User: The target is a bacterial BrnT family toxin: MAASFDWNPDKNRQLAEERGVTFERVVSSIERGGIVDVLEHPDQERCPGQMIYVVDIGQYLHLVPFVTTPDGTRFLKTIIPSRKAMRDYRRRP

The starting nanobody, numbered sequentially like the target, is: EVQLVESGGGLVQAGGSLRLSCVASGITIKNAVMAWYRQPPGNERDWVATIDPVGTFYADSVKGRFTVSRDNAKNTLYLQMNSLEPEDTATYYCWDNRRGIWGQGTLVTVSS

Predicted complex (target, then binder):
Amino acid sequence: MAASFDWNPDKNRQLAEERGVTFERVVSSIERGGIVDVLEHPDQERCPGQMIYVVDIGQYLHLVPFVTTPDGTRFLKTIIPSRKAMRDYRRRP
Amino acid sequence: EVQLVESGGGLVQAGGSLRLSCVASGITIKNAVMAWYRQPPGNERDWVATIDPVGTFYADSVKGRFTVSRDNAKNTLYLQMNSLEPEDTATYYCWDNRRGIWGQGTLVTVSS
Repeated sequence: MAASFDWNPDKNRQLAEERGVTFERVVSSIERGGIVDVLEHPDQERCPGQMIYVVDIGQYLHLVPFVTTPDGTRFLKTIIPSRKAMRDYRRRP
Repeated sequence: EVQLVESGGGLVQAGGSLRLSCVASGITIKNAVMAWYRQPPGNERDWVATIDPVGTFYADSVKGRFTVSRDNAKNTLYLQMNSLEPEDTATYYCWDNRRGIWGQGTLVTVSS
């Protein structure tokens, strides 16, 4: 029952170059208890079944949209730092 | 009013098993991210396990021994603890990330 993750490697390289963040770092945080919340994507018509991890990476919260494939793999779409999440999730464990 | 109430702690011999419960009221846990933490005597809180809508995650020290689960009908989070060791002695807390609340904790003591 271990979670599996996957992503577009070109997107991962772009995120590394432009934002200094990678999907490997997201996975490392999730596997160390860094998940803060899981949200439904607000536009289910354009993004049916898409969910959003709220993840703590380096003491800053990021939104990580994902879809779950039928085999349970979570395909990660992008990584977005979020000031709103920092305000919304002030109480931390 | 939102509350988390843990129960099921107690004294158990090493190698034994125990199941903790966390009953939630005032919130629905079905699609929430819920977690268990523990605080050993005189130490900081350590993350134990997390459940989200799609899966579960565990600290390395408890993998293969502990299982987190939930019963949506009872609005209850569980922690099944097997193969307990004296190092598992702690007060166990459930945590709700969205509201930023803790339960009161339940003490688990594992004797040699």

Expert: All structures here, and all verdicts on binding, are computed rather than measured.

User: Before I order R99I in the binder, is it predicted to hurt binding?

Expert: No, it looks essentially neutral. Either side chain at this CDR3 position only grazes target R91. The starting design remains the template, the best design so far.

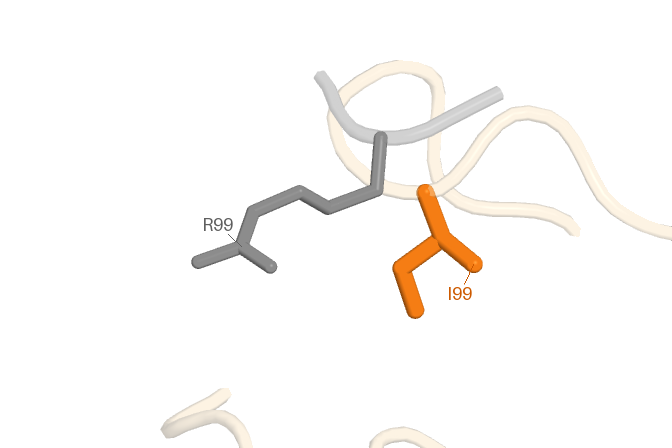
R99I is shown with the old side chain gray and the new orange; target residues, blue when drawn, are too distant here. Dashes in these pictures mark polar contacts in a single prediction; some don't hold up in repeat predictions, and the text doesn't count them.

User: Which direction does binding move with G55N and R99G together?

Expert: Sharply downward, in the prediction. Binder G55, in CDR2, and R99 only brush target R74 and R91, respectively, yet the variant cannot be placed reliably. Neither substitution can be blamed alone.

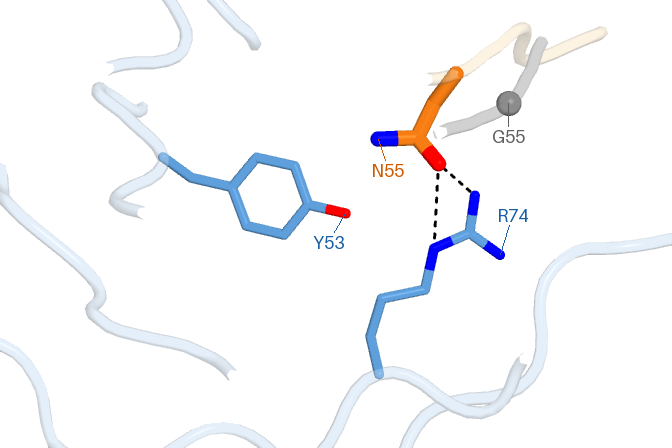
G55N is shown beside target Y53 and R74.

User: Do A32L and V54F push affinity up or down?

Expert: Up, as modelled, and this becomes the template. Binder position 32, in CDR1, has no stable contact before or after. In CDR2, V54 lies against target F66 and R74, whereas F54 meets M51 and F66, keeping the backbone hydrogen bond to R74. The larger ring may cover this hydrophobic patch better, but the step does not separate the two substitutions.

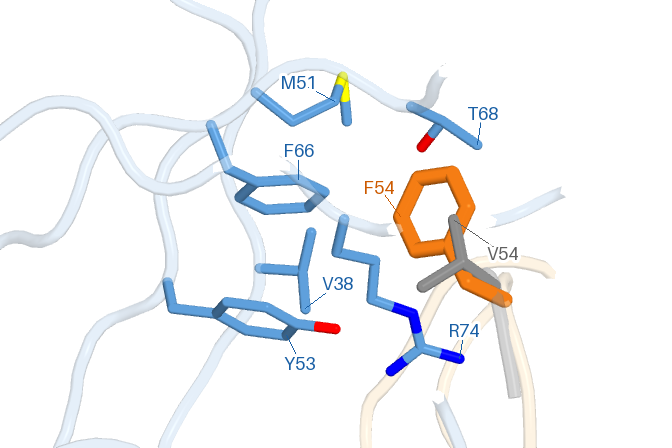
V54F is shown among target V38, M51, F66 and R74.

User: Evaluate N97S: better binder, worse binder, or equivalent?

Expert: A better predicted binder, and the new template. In CDR3, S97 keeps asparagine's contact with target V36 and adds a hydrogen bond to its backbone. A short hydroxyl side chain plausibly fits well against this strand. Meanwhile, binder R98 gains packing against target D37, and binder V33 loses target V38.

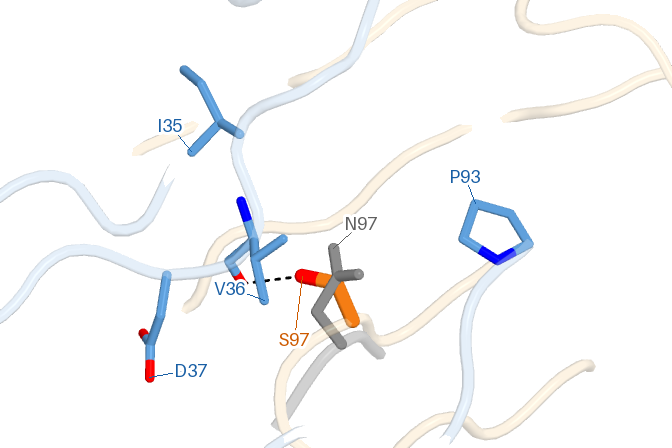
N97S is shown near target I35, V36 and D37.

User: Does the variant with D52N and W95D bind less well than the template?

Expert: Yes, far less well, by prediction. In the template, CDR2's D52 hydrogen-bonds to target Y53 and forms a salt bridge with R74, while CDR3's W95 rests against target R91, R92 and P93. The variant has no dependable bound structure. Losing the charge at 52, the ring at 95, or both could be responsible.

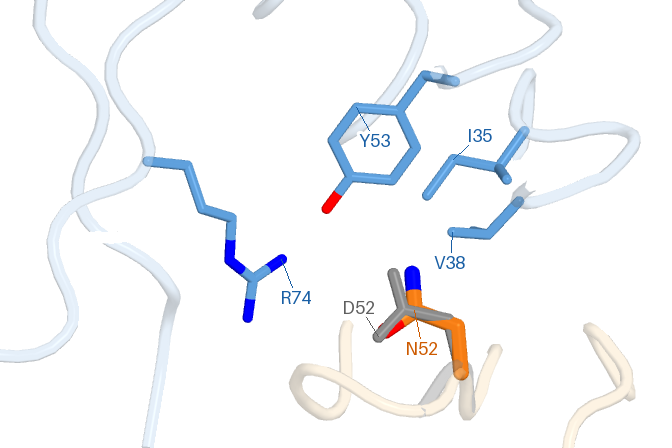
D52N is overlaid on the earlier design's pose, near target Y53 and R74.

User: Would the F57Y variant outcompete the template?

Expert: Yes, it is predicted to, and it becomes the template. This CDR2 ring keeps target I30, E31 and I35, leaves A3 and F5, and gains a hydrogen bond to R74. The new hydroxyl seems to outweigh the losses elsewhere: binder W47's contact with target E31, and both binder D52's salt bridge and F54's backbone hydrogen bond to target R74.

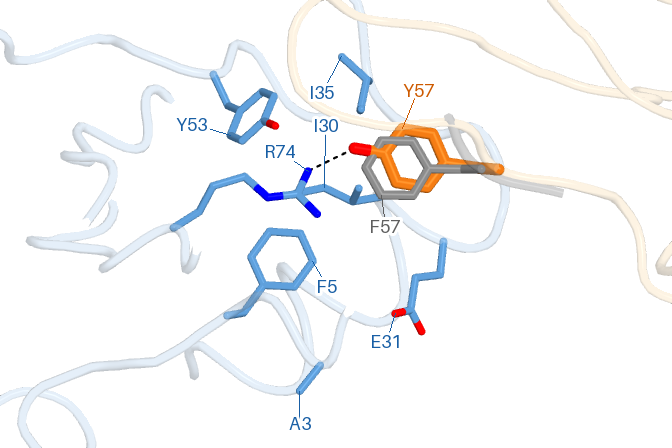
F57Y is shown among target I30, E31, I35 and R74.

User: Before I order S97Y with R98Y, does the pair hurt binding?

Expert: Yes, predicted binding suffers badly. Binder S97 and R98 hydrogen-bond to the target backbone at V36 and V38, and R98 pairs with the charge of target D37. No convincing complex emerges with the tyrosines, which remove that positive charge and may crowd the strand.

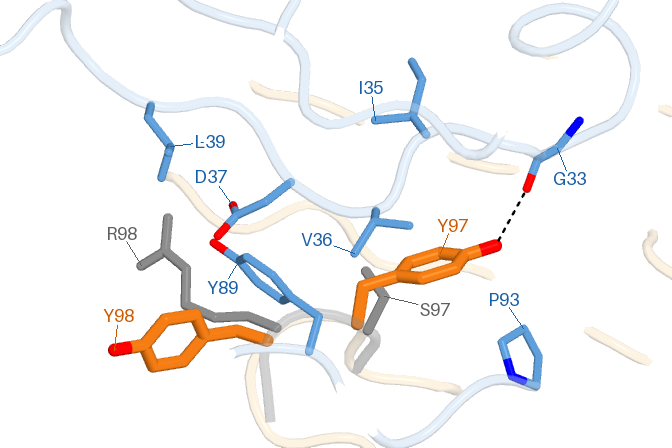
S97Y and R98Y are shown near target V36, D37 and L39.

User: Which way does binding move with R99Y?

Expert: Steeply downward, as computed. Tyrosine gives up arginine's faint contact with target R91. Binder W95 also loses target R91 and P93, and framework Y37 loses P93, so the damage may be indirect, through loosening the hold on the target's tail.

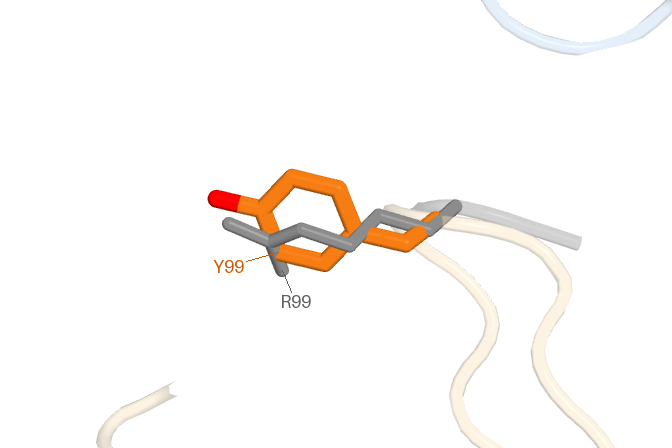
R99Y is shown with no target residue close enough to draw.

User: In your view, do P53A and G55L raise or lower affinity?

Expert: They lower predicted affinity greatly. Binder P53 sits against target V38, and binder G55 skims target R74; the variant finds no trustworthy placement. Proline's rigidity and glycine's flexibility may both help shape CDR2, but their effects are not separated.

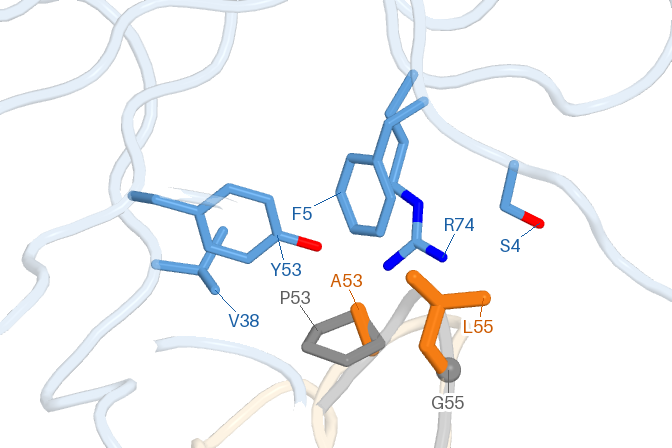
G55L and P53A are overlaid on the earlier design's pose, near target V38, Y53 and R74.

User: Is Y57W better, worse, or equivalent?

Expert: Worse, in the prediction. Tryptophan keeps target I30, E31 and I35 and reaches A3 and F5, but lacks tyrosine's hydrogen bond to R74. Binder D52 loses its bond to target Y53, although binder F54 regains its backbone bond to target R74. Broader packing apparently does not repay the polar losses.

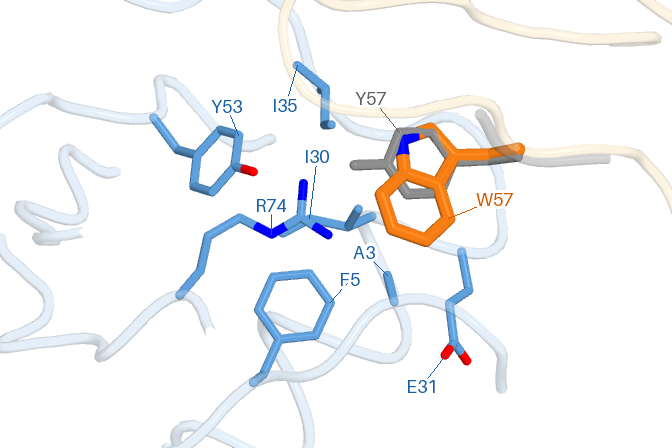
Y57W is shown among target A3, F5, I30 and R74.

User: Does the variant with D52W and S97W bind less well than the template?

Expert: Yes, it is expected to bind far less well. The small binder residues D52 and S97 hydrogen-bond to target Y53 and V36, respectively. With tryptophans there, the binding arrangement is unresolved, perhaps because one or both sites lack room.

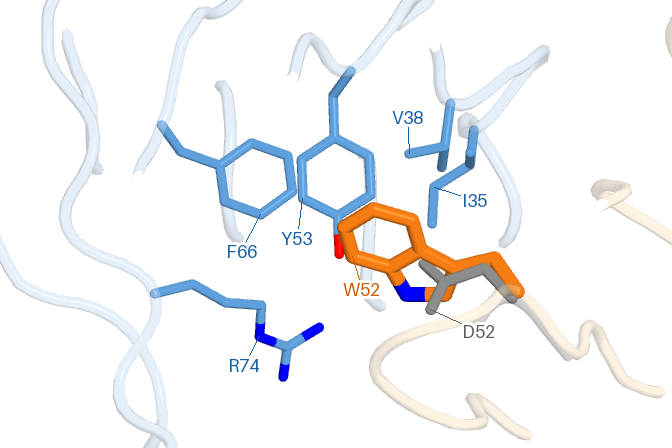
D52W is overlaid on the earlier design's pose, near target I35, V38 and Y53.

User: Would a variant with V33N and P53W outcompete the template?

Expert: No, it is predicted to lose heavily. CDR1's V33 lies along target I35, V36 and D37, and binder P53 meets target V38. The variant cannot be positioned with any certainty. Added polarity at 33 or bulk at 53 could spoil this close fit.

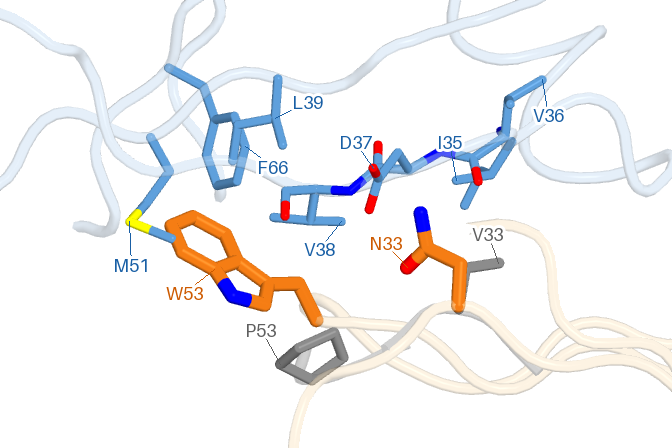
V33N and P53W are overlaid on the earlier design's pose, along target I35 to L39.

User: Before D52L goes on the order sheet, does it hurt binding?

Expert: Yes, modelled binding suffers severely. Binder D52 nestles against target I35, V38 and Y53, hydrogen-bonding to the last. Leucine is of comparable size but yields no reliable complex, suggesting that this site needs the carboxylate's polar chemistry.

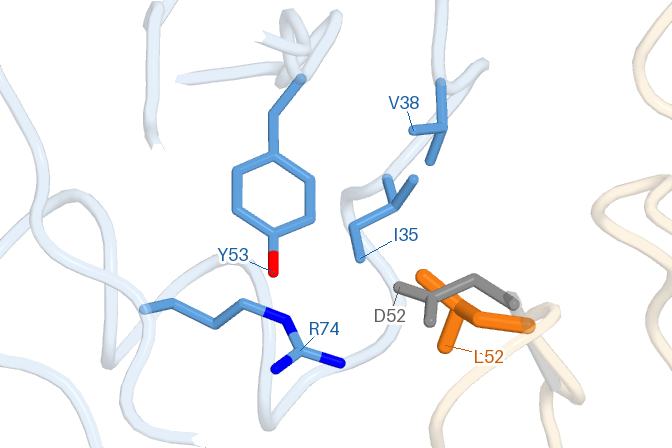
D52L is shown among target I35, V38, Y53 and R74.

User: Where does binding go with D52V?

Expert: Far downward, by prediction, with no settled placement. Valine cannot replace aspartate's hydrogen bond to target Y53 either. Since it is compact, excess bulk alone is an unlikely explanation.

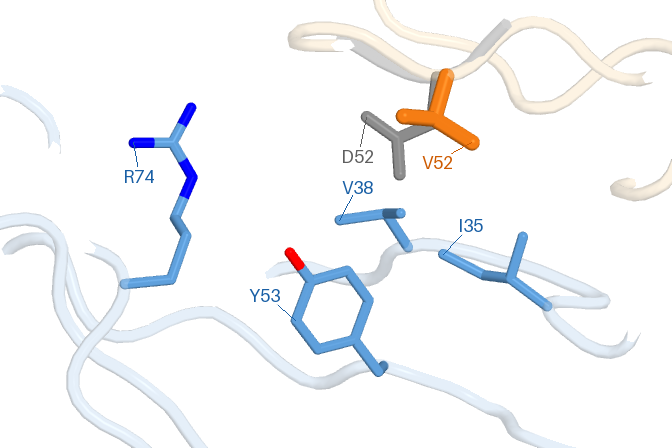
D52V is shown beside target I35, V38, Y53 and R74.

User: Would you say R99K pushes affinity up or down?

Expert: Down, as computed. Lysine keeps the charge and the glancing contact with target R91, but binder W95 loses its packing there. The contacts do not explain why lysine is harmful when isoleucine is tolerated in the starting design.

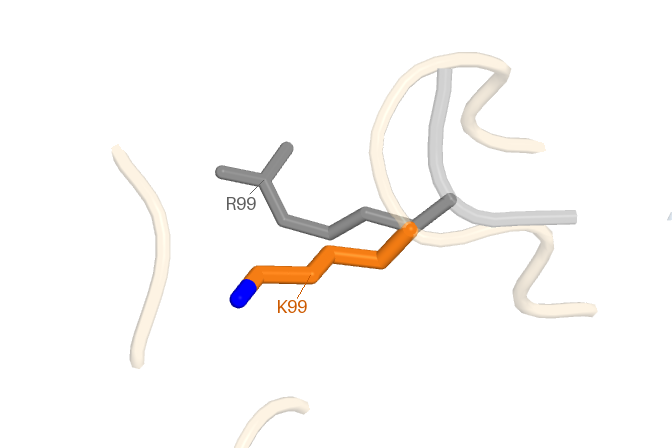
R99K is shown with no target residue within drawing distance.

User: Evaluate Y57R: better, worse, or equivalent?

Expert: A far worse predicted binder. Arginine keeps target I30 and E31 but loses I35, and replaces the hydrogen bond to R74 with a nearby like charge, which probably repels it. Binder D52 also loses its bond to target Y53, while binder W95 and R98 lose packing against target R91 and D37, respectively.

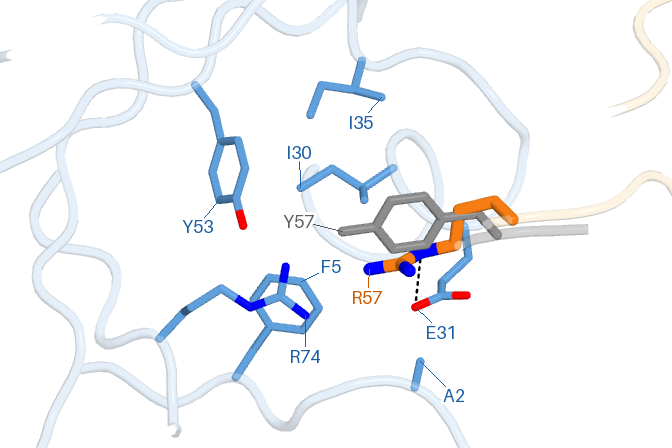
Y57R is shown near target I30, E31, I35 and R74.

User: Does the variant with P53I and Y57F bind less well than the template?

Expert: Yes, much less well, as modelled. Binder I53 trades proline's contact with target V38 for a marginal one with M51. Binder F57 reaches target A3 and F5 but loses E31 and the hydrogen bond to R74. Elsewhere, target V38 shifts from binder F54 to V33, and recovered contacts with target E31 and R74 apparently do not compensate. Both substitutions may contribute.

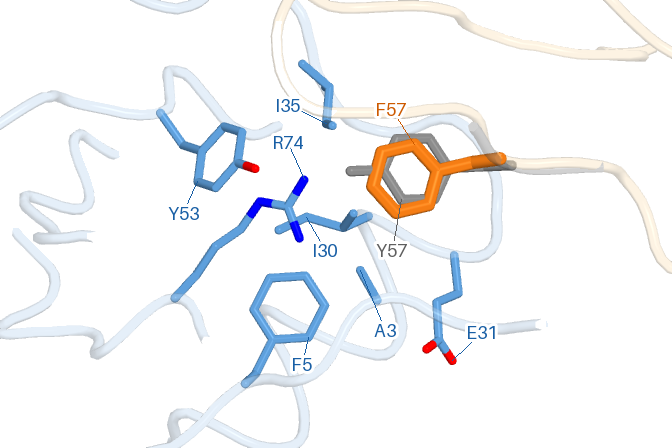
Y57F is shown among target A3, F5, I30 and R74.

User: Would the F54T variant outcompete the template?

Expert: No, it is expected to lose by a wide margin. Binder F54 covers target V38, M51, F66 and R74. Threonine keeps only the F66 packing, while hydrogen-bonding to target Y53 and R74. Binder D52 loses its own bond to Y53, and binder W95 and R98 lose packing against target R91 and D37. Hydrophobic coverage seems worth more here than the new hydrogen bonds.

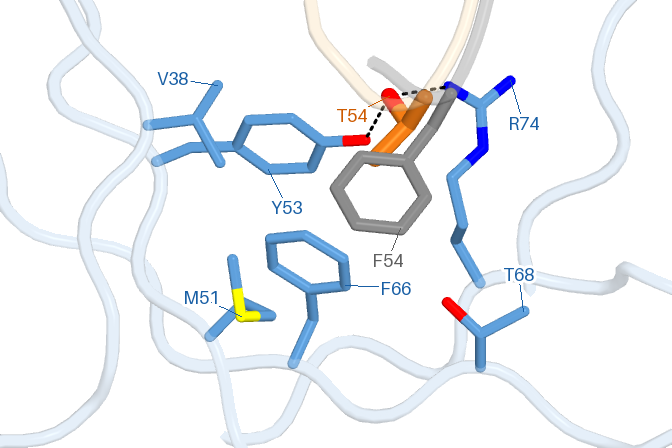
F54T is shown among target M51, Y53, F66 and R74.

User: Which design is best overall, and what does this target want?

Expert: The design carrying A32L, V54F, F57Y and N97S, which has a confidently modelled interface and is predicted to bind far better than the start: EVQLVESGGGLVQAGGSLRLSCVASGITIKNLVMAWYRQPPGNERDWVATIDPFGTYYADSVKGRFTVSRDNAKNTLYLQMNSLEPEDTATYYCWDSRRGIWGQGTLVTVSS

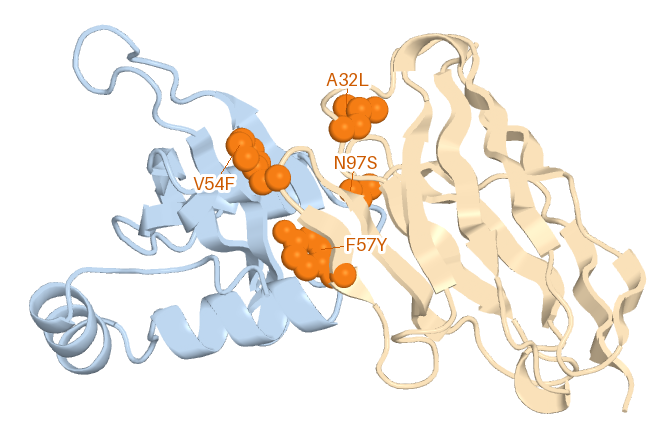
The final complex is shown with the target pale blue, the binder pale orange and the changed side chains as orange spheres.

In CDR2, the predictions favor aspartate at 52 to bond with target Y53, phenylalanine at 54 over target V38, M51 and F66, and tyrosine at 57 to lie against target I30, E31 and I35 while bonding to R74.

Along the target strand from V36 to V38, they favor a small hydrogen-bonding serine at binder position 97. They also support keeping binder V33 and P53 for packing and R98 for its salt bridge to target D37, though these three are changed only in paired substitutions. Binder aromatics Y37, W95 and W102 hold the target's tail around P93, and binder W47 covers target R32 and G33.

The predictions argue against hydrophobic residues at binder position 52, threonine at 54, and arginine or tryptophan at 57, and less directly against bulk at 97 or replacing G55. They also favor leaving binder R99 alone: even a residue that hardly meets the target can affect its neighbours' contacts.